# Tuning a minibinder against a corrinoid adenosyltransferase

The target is a corrinoid adenosyltransferase from Psychrilyobacter, possibly a single domain of it: MLKINYMIEAKGVIDELNCHLGKAAAMAKIDLPEVVEEVIEIQKNNFLVSYSLNNKTKITSKNISFLENKEKKYKEIVGKFDGFILQGGSLLGAEIHIARAVNRRLFRQVTYCSATGIHVDGVIFDYLNKLSNYLFILSKYINHRLGVEEIKVYGEQ

The starting design is an 86-residue minibinder: MSKEEIAEALARVLFEAARQLLEAFDATFDEEEGKRIYRAIRNVAAMAHVVHSGQKLTEDHLRKFREFFGGTELGRLLEALAAAQQ

Co-folded model of the target and the binder:
């Protein structure tokens, strides 16, 4: 039986995620400097996720609270939205959407780490799940601040 | 079946459960359903780790898992492993 090393796969996806976040931070230095430091902080936290997959867990509730606090702030600013959007808007917003998609793939790989016997603390799952929600709201906040309209998708009635 | 054979069978079924739950998680748009699926993923992932580690199943492990999977093939395999560990 072939055995996929999901820890190696997850570490590769973390690197990819951080590449996209690094590009987002570089773009933000010009387009929206106010988000640069939090994006870089998330890259640092993602290094801790990678370390935690084969070492002592370094992610704590503090890392999750950081995301929760930012998510709450941005939700208050962008307001409530029912329905779906096409992933896009500004270039920076689109890059954050890509990072979110990669983070969703990472969550799947980390789940398979556990499912194949690699220990993954629950806080790692909680962090990655919160990061997905945060990145969605961050993309909306970015588009709001840059004055770029998102394309809405309506359900069939 | 030996303890080892039961554990291996259970590990395979848990992996498939994880795969199906991840598919459902990606497909759901309802917030409350998403939270429920997330908790199921966490429970399956935690149990898979326990089974792969060779740890003795505790009564707490069994109680939590029965709530989700009692009466299923997964539940029967888990009970068989617990019995074989005695």

Every structure and binding outcome here is computed, and none is measured.

The binder meets the target with two helices. On helix 1, Phe15, Arg19, Leu22 and Phe25 lie along the target helix that carries Phe107, Tyr112 and Thr116, while Asp26 forms salt bridges with target Arg104 and Arg108. In the following loop, binder Phe29 reaches target Phe84.

On helix 2, Tyr38, Ile41, Arg42 and Ala45 cover the area around target Phe107, Phe125 and Asp126. Farther along, binder Ala48, His49 and His52 meet the target stretch from Ala115 to His119, where a helix gives way to a loop. This design is the first running best.

## Mutant 1

Binder phenylalanine 15 goes to isoleucine, arginine 19 to methionine and arginine 42 to tyrosine. The mutant's predicted grip on the target is far looser than before.

It cannot be placed reliably, so only the old contacts offer clues. Phe15 and Arg19 both rest against target Tyr112, and Arg42 forms a salt bridge with target Asp126. Tyrosine cannot supply that charge, which is one plausible cost. The starting design stays.

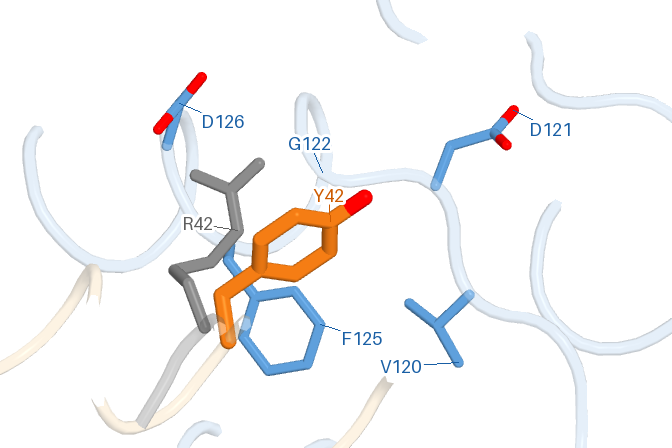
Arginine 42 to tyrosine near target Gly122, Phe125 and Asp126, with the old side chain gray, the new one orange and target residues blue. Throughout, dashed lines are the polar contacts of just the one model drawn; the text goes by what most predictions agree on, which may be fewer bonds.

## Mutant 2

Here is what changing binder tyrosine 38 to phenylalanine and histidine 52 to tyrosine does: it raises predicted affinity.

Phe38 gives up hydrogen bonds to target Asp126 and the nearby backbone, but keeps its ring against target Phe107, Phe125 and Asn129. Tyr52 still covers target Thr116 and Gly117, without histidine's hydrogen bond to the Ala115 backbone, and binder Ala48 eases away from Ala115. These losses do not explain a gain, though a buried hydroxyl may not always repay the cost of shedding water. Both substitutions carry forward.

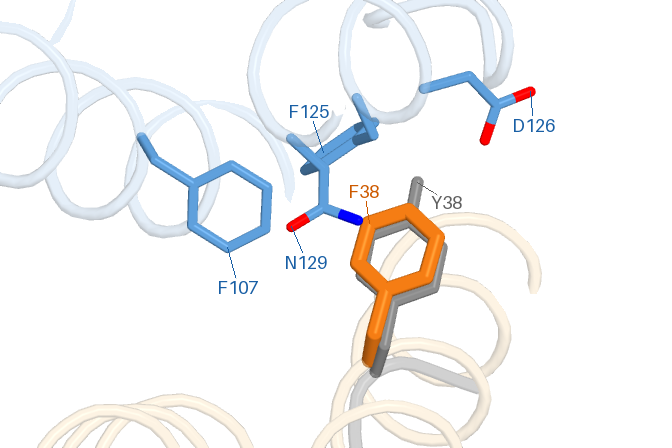
Tyrosine 38 to phenylalanine among target Phe107, Phe125, Asp126 and Asn129.

## Mutant 3

Binder glutamate 31 changes to lysine, alanine 48 to serine and glycine 70 to glutamate. Against the target, this mutant is predicted to perform on par with the running best.

Positions 31 and 70 make no lasting target contact, and either residue at 48 only grazes target Ser114 and Ala115. That probably explains why even a charge reversal passes unnoticed. Nothing is kept.

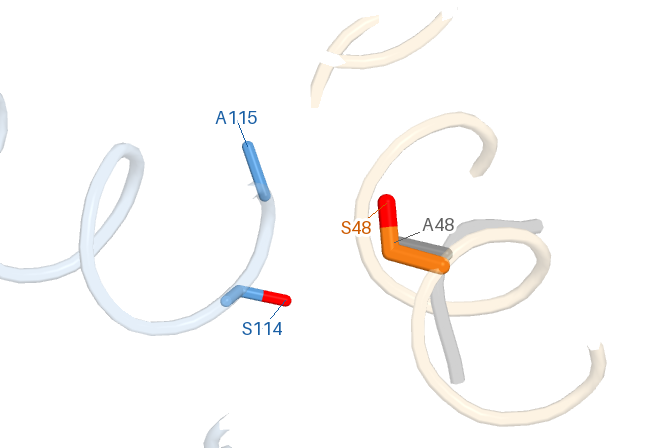
Alanine 48 to serine beside target Ser114 and Ala115.

## Mutant 4

Binder leucine 14, leucine 22 and isoleucine 41 all change to phenylalanine. What this does to predicted binding is reduce it sharply.

No dependable arrangement of the complex emerges. In the running best, Leu22 nestles among target Phe107, Arg108, Thr111 and Tyr112, Ile41 also meets Phe107, and Leu14 skims Ala115. Rigid rings may be too bulky for this close fit, and the mutant is dropped.

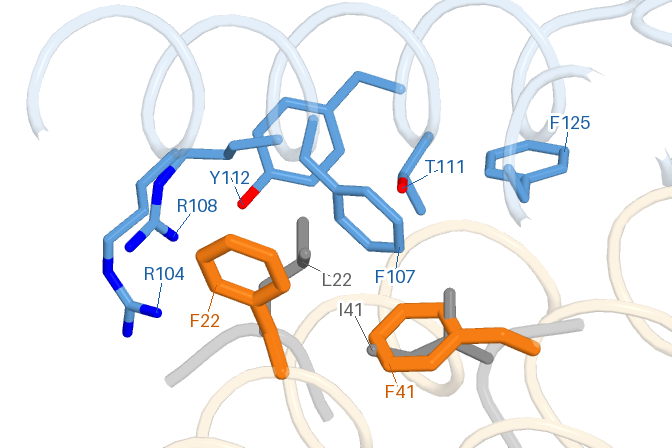
Leucine 22 and isoleucine 41 to phenylalanine, near target Phe107, Thr111, Tyr112 and Phe125.

## Mutant 5

When asparagine 43 to glutamine and alanine 48 to serine are introduced into the running best, predicted binding holds steady.

Neither amide at 43 engages the target consistently, and Ser48 brushes target Ser114 and Ala115 as lightly as alanine does. The running best is unchanged.

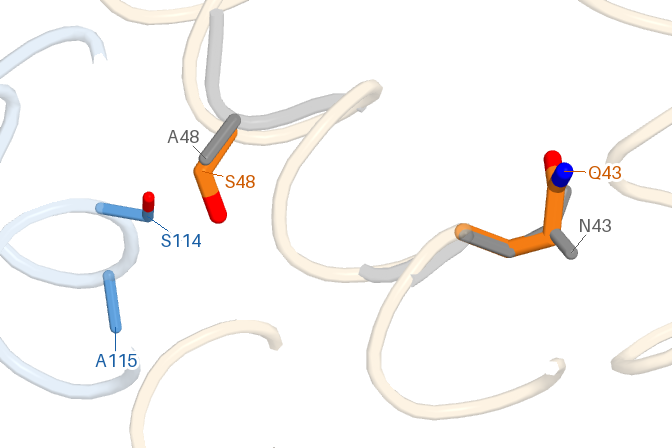
Alanine 48 to serine and asparagine 43 to glutamine, with target Ser114 and Ala115.

## Mutant 6

Binder phenylalanine 15 goes to tyrosine, arginine 42 to glycine and alanine 45 to glutamate. The modelled grip is much looser than before.

The mutant's position on the target is uncertain. Glycine removes the salt bridge to target Asp126 and may weaken helix 2, while glutamate puts a charge where a methyl group meets target Phe125. Tyr15 adds a hydroxyl near target Tyr6 and Tyr112. Any of these could contribute, and none is kept.

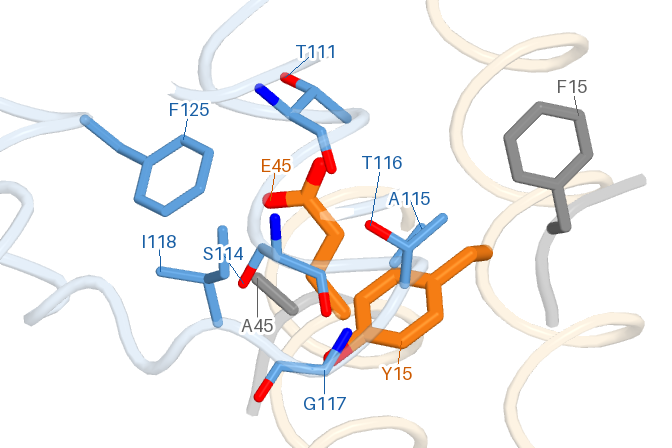
Phenylalanine 15 to tyrosine and alanine 45 to glutamate, laid onto the earlier design's pose near target Thr111, Ser114, Thr116 and Phe125.

## Mutant 7

Changing binder aspartate 26 to valine and phenylalanine 29 to tryptophan lowers predicted affinity.

Trp29 preserves the contact with target Phe84, but Val26 cannot form salt bridges with target Arg104 and Arg108. The lost charge pairing is the likelier cause, apparently outweighing new contacts from binder Ile41 to target Thr111 and from binder Tyr52 to the target Ala115 backbone. The running best stays.

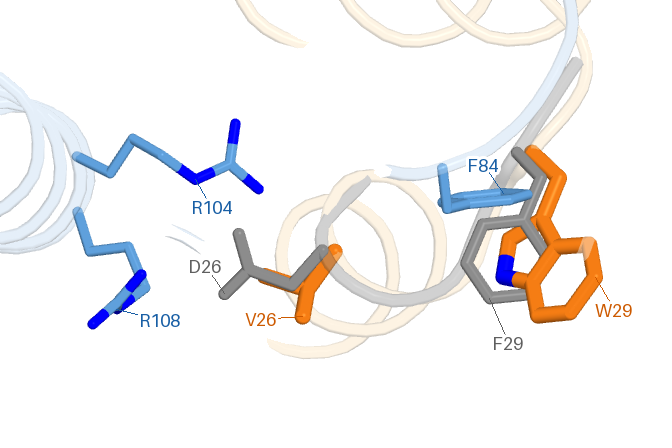
Aspartate 26 to valine and phenylalanine 29 to tryptophan, with target Phe84, Arg104 and Arg108.

## Mutant 8

Binder phenylalanine 15 changes to valine, phenylalanine 29 to glycine and histidine 49 to asparagine. This mutant is predicted to perform better than the running best.

Val15 keeps target Tyr112 and trades Tyr6 and Thr116 for Ala115, while Gly29 lets go of target Phe84. Asn49 retains the contacts with target His119 and adds a hydrogen bond to the Val120 backbone. Binder Tyr52 now rests on target Ala115 and bonds to its backbone. Smaller side chains may let the helices settle closer, though no single substitution can be credited. All three carry forward.

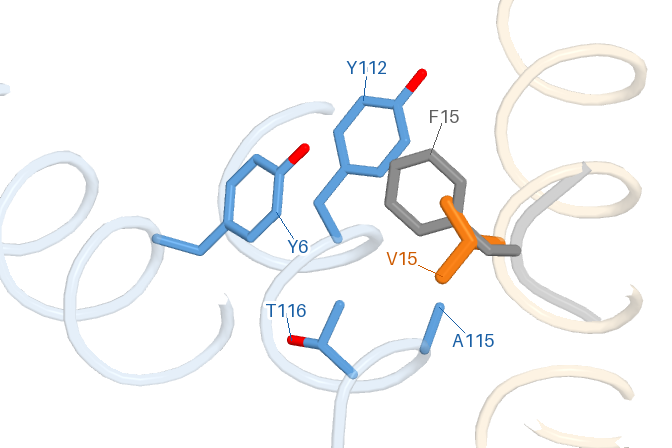
Phenylalanine 15 to valine among target Tyr6, Tyr112, Ala115 and Thr116.

## Mutant 9

Binder alanine 11 goes to isoleucine, arginine 19 to glutamate and tyrosine 52 to glutamate. Relative to the running best, the effect on computed binding is a large reduction.

Ile11 remains peripheral and Glu19 still meets target Tyr112. Glu52, however, holds only target Gly117, losing Ala115 and Thr116. Binder Asn49 also loses target His119, and binder Arg42 its bond to the target Gly122 backbone. Removing the ring may unsettle this end of the interface, so the mutant's deficit could start there. It is discarded.

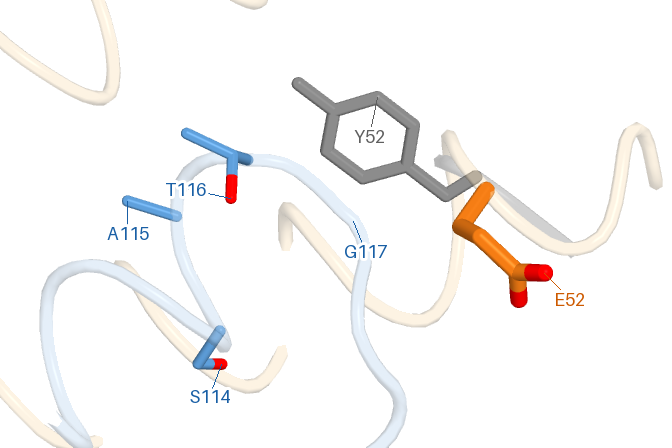
Tyrosine 52 to glutamate beside target Ala115, Thr116 and Gly117.

## Mutant 10

When leucine 22 to glutamine, isoleucine 41 to tyrosine and arginine 42 to histidine enter the running best, predicted binding declines steeply.

Without a trustworthy bound structure, the reasons are tentative. Glutamine brings polarity and tyrosine brings bulk to the hydrophobic surface around target Phe107, while short, mostly neutral histidine is a poor partner for target Asp126. None is retained.

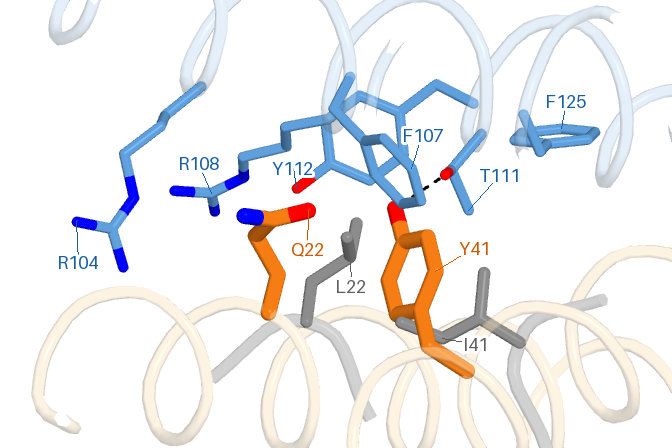
Leucine 22 to glutamine and isoleucine 41 to tyrosine, near target Phe107, Thr111, Tyr112 and Phe125.

## Mutant 11

Binder alanine 40 goes to methionine, asparagine 43 to glutamine and alanine 48 to serine. The predicted grip is tighter than before.

The contacts do not explain this: positions 40 and 43 have no stable target partner, and 48 still only skims target Ser114 and Ala115. The last two substitutions are neutral in mutant 5, which hints at Met40, but the background differs, so it is not isolated. All three carry forward.

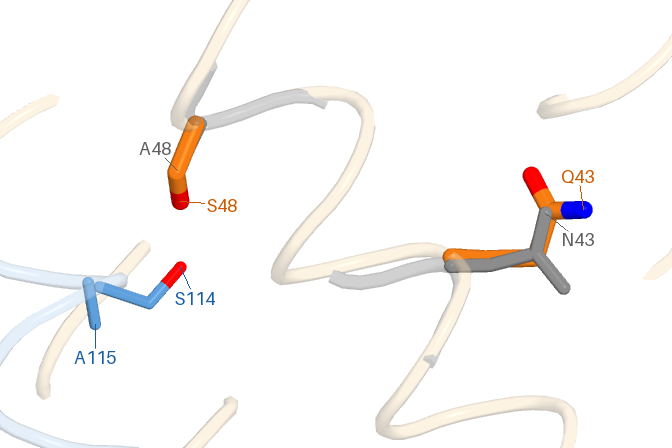
Alanine 48 to serine and asparagine 43 to glutamine, shown with target Ser114 and Ala115.

## Mutant 12

Here is what changing binder asparagine 49 to serine and tyrosine 52 to histidine does: it lowers computed affinity.

Ser49 hydrogen-bonds to target His119 but no longer reaches the Val120 backbone, and His52 loses both packing and hydrogen bonding with target Ala115. Binder Ile41 also leaves target Phe125. New contacts from binder Ala45 and Ser48 to target Ser114 and Ala115 seem not to compensate. The running best stays.

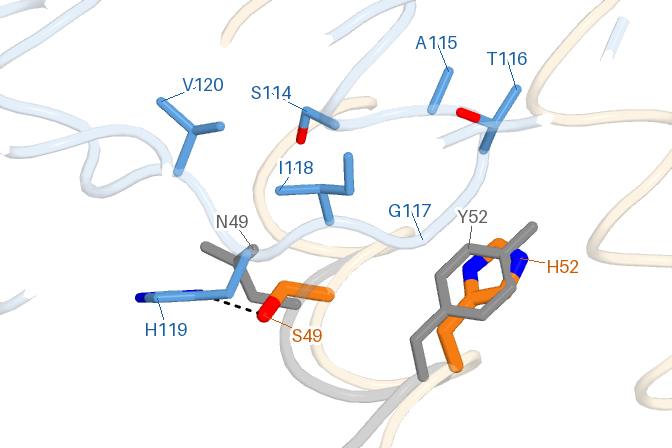
Tyrosine 52 to histidine and asparagine 49 to serine, along target Ser114 through Val120.

## Mutant 13

Binder arginine 19 changes to glycine, phenylalanine 38 to tyrosine and arginine 42 to glutamate. Against the target, the mutant is expected to perform worse than the running best.

Gly19 nearly loses target Tyr112, and Glu42 sets a negative charge beside target Asp126, probably turning attraction into repulsion. Tyr38 recovers its original hydrogen bonds without rescuing the combination, which is dropped.

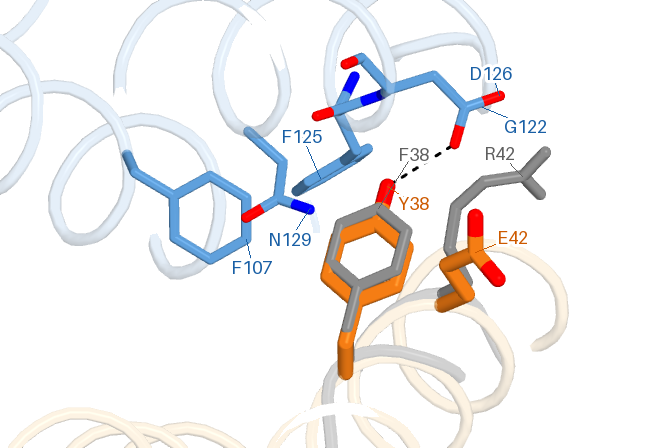
Phenylalanine 38 to tyrosine and arginine 42 to glutamate, near target Phe107, Phe125 and Asp126.

## Mutant 14

Binder leucine 14 goes to asparagine, arginine 42 to lysine and serine 48 to glycine. What this does to modelled binding is reduce it greatly.

Lys42 keeps the salt bridge to target Asp126 but loses Gly122, including the backbone hydrogen bond. Asn14 and Gly48 stay marginal, though both tend to destabilize helices. Elsewhere, the binder gains contacts with target Thr111 and Ser114 but loses some packing against Ala115, His119 and Phe125, suggesting a shifted fit. Nothing is kept.

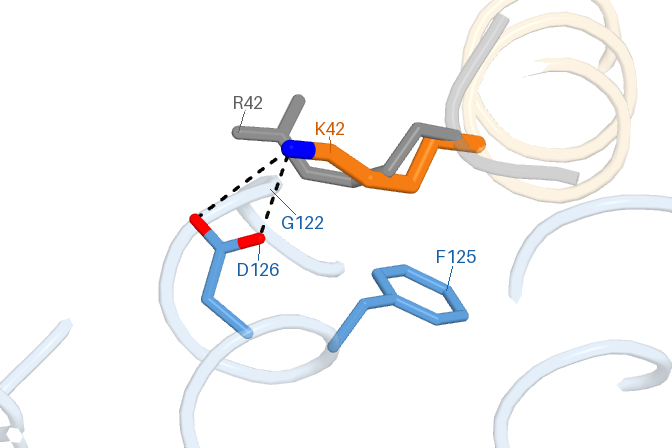
Arginine 42 to lysine beside target Gly122, Phe125 and Asp126.

## Mutant 15

When leucine 14 to isoleucine, phenylalanine 25 to leucine and aspartate 26 to glutamate are introduced into the running best, computed binding stays about level.

Glu26 maintains the salt bridges to target Arg104 and Arg108, suggesting that charge matters more than length here. Ile14 sits more firmly on target Ala115 while Leu25 withdraws from target Phe107, changes that may be small or may cancel. The running best stands.

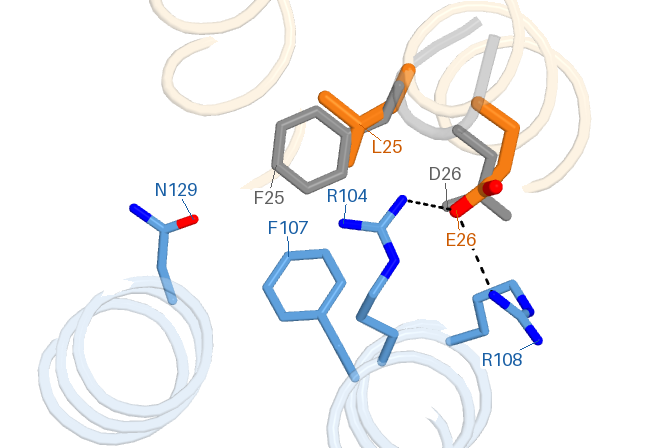
Aspartate 26 to glutamate and phenylalanine 25 to leucine, near target Arg104, Phe107 and Arg108.

## Mutant 16

Binder leucine 14 goes to tyrosine and isoleucine 41 to leucine. The mutant's predicted grip is looser than before.

Tyr14 gains target Ala115 as binder Val15 loses it, so the ring may simply displace its neighbour. Leu41 keeps target Phe107 but not Phe125, a hint that branching matters even at equal size. Neither is adopted.

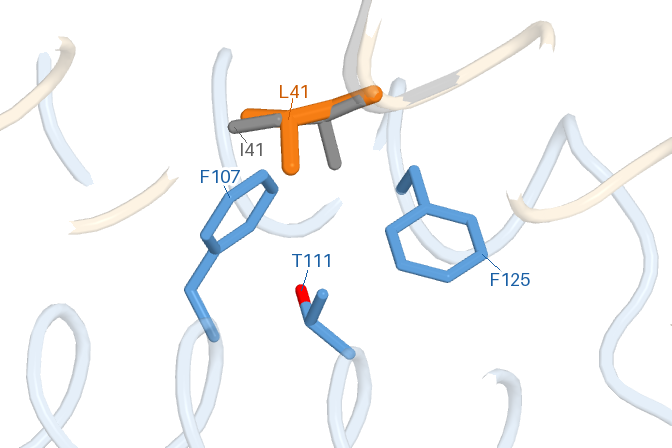
Isoleucine 41 to leucine among target Phe107, Thr111 and Phe125.

## Mutant 17

Changing binder leucine 14 to tyrosine, valine 15 to leucine and arginine 42 to lysine lowers predicted affinity.

Tyr14 again takes target Ala115, while Leu15 reaches target Tyr6, Tyr112 and Thr116 as the original phenylalanine does. Binder Arg19 loses target Tyr112. Lys42 once more pairs with target Asp126 but misses Gly122, so charge alone may not replace arginine. The mutant is set aside.

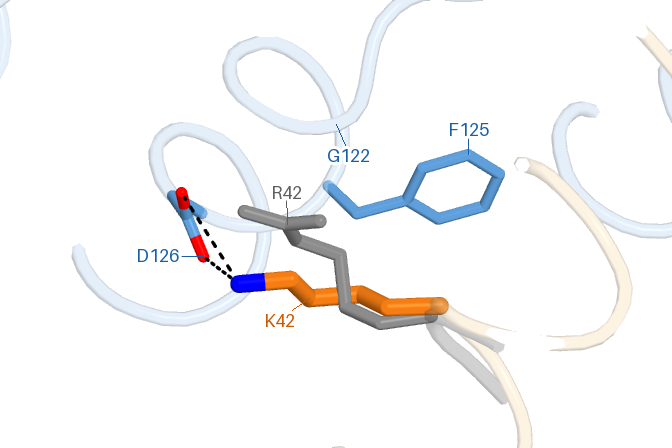
Arginine 42 to lysine, with target Gly122, Phe125 and Asp126.

## Mutant 18

Binder leucine 14 changes to valine and tyrosine 52 to arginine. This mutant is predicted to perform worse than the running best.

Val14 gains contact with target Ala115. Arg52 keeps the hydrogen bond to that residue's backbone and still covers target Thr116 and Gly117, but no longer lies against Ala115. The ring's flat surface may therefore matter beyond the hydrogen bond. Neither substitution is kept.

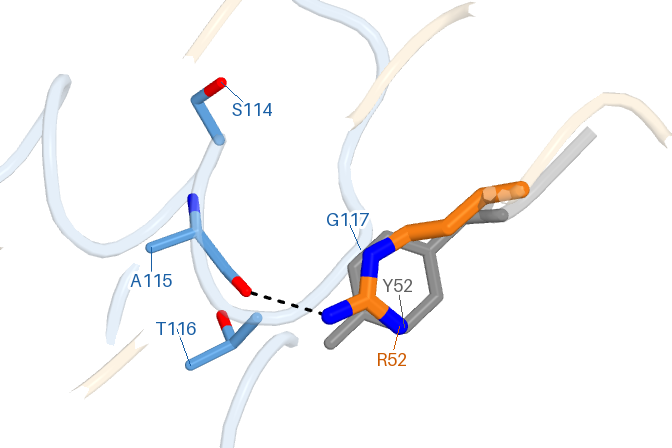
Tyrosine 52 to arginine beside target Ala115, Thr116 and Gly117.

## What the target wants from a binder

The best design overall is mutant 11: MSKEEIAEALARVLVEAARQLLEAFDATGDEEEGKRIFRMIRQVAAMSNVVYSGQKLTEDHLRKFREFFGGTELGRLLEALAAAQQ

It combines Val15, Gly29, Phe38, Met40, Gln43, Ser48, Asn49 and Tyr52. It is predicted to bind far better than the start, with a confidently modelled interface.

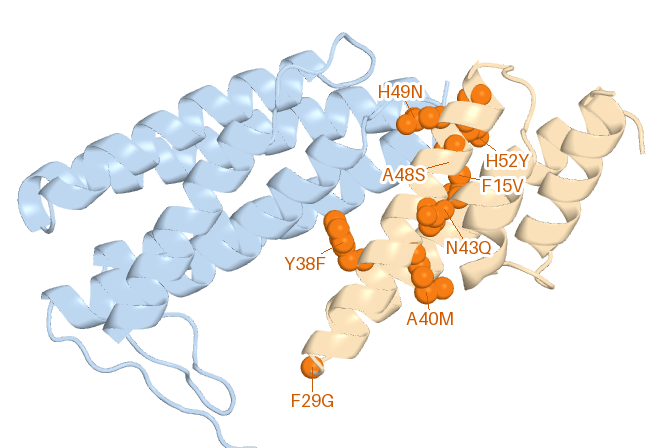
The final complex, with the target pale blue, the binder pale orange and side chains that differ from the start as orange spheres.

Because substitutions come in groups, each preference is an inference. The predictions favor a closely fitted hydrophobic centre, with binder Leu22, Phe38, Ile41 and a small Ala45 over the patch formed by target Phe107 and Phe125. Beside it, they favor a compact Val15 and the long Arg19 against target Tyr112.

Matching charges flank this centre: aspartate or glutamate at binder 26 for target Arg104 and Arg108, and arginine at binder 42 for target Asp126 and the Gly122 backbone. Toward the target's loop, the predictions favor binder Asn49 at His119 and Val120, and the binder's Tyr52 ring across Ala115 to Gly117.

They disfavor combinations that put extra bulk or polarity at binder 22, 41 or 45, remove the acid at 26, or replace Arg42 or Tyr52. The ring at binder 29 and the hydroxyl at 38 appear dispensable, a reminder that more contacts do not always mean stronger predicted binding.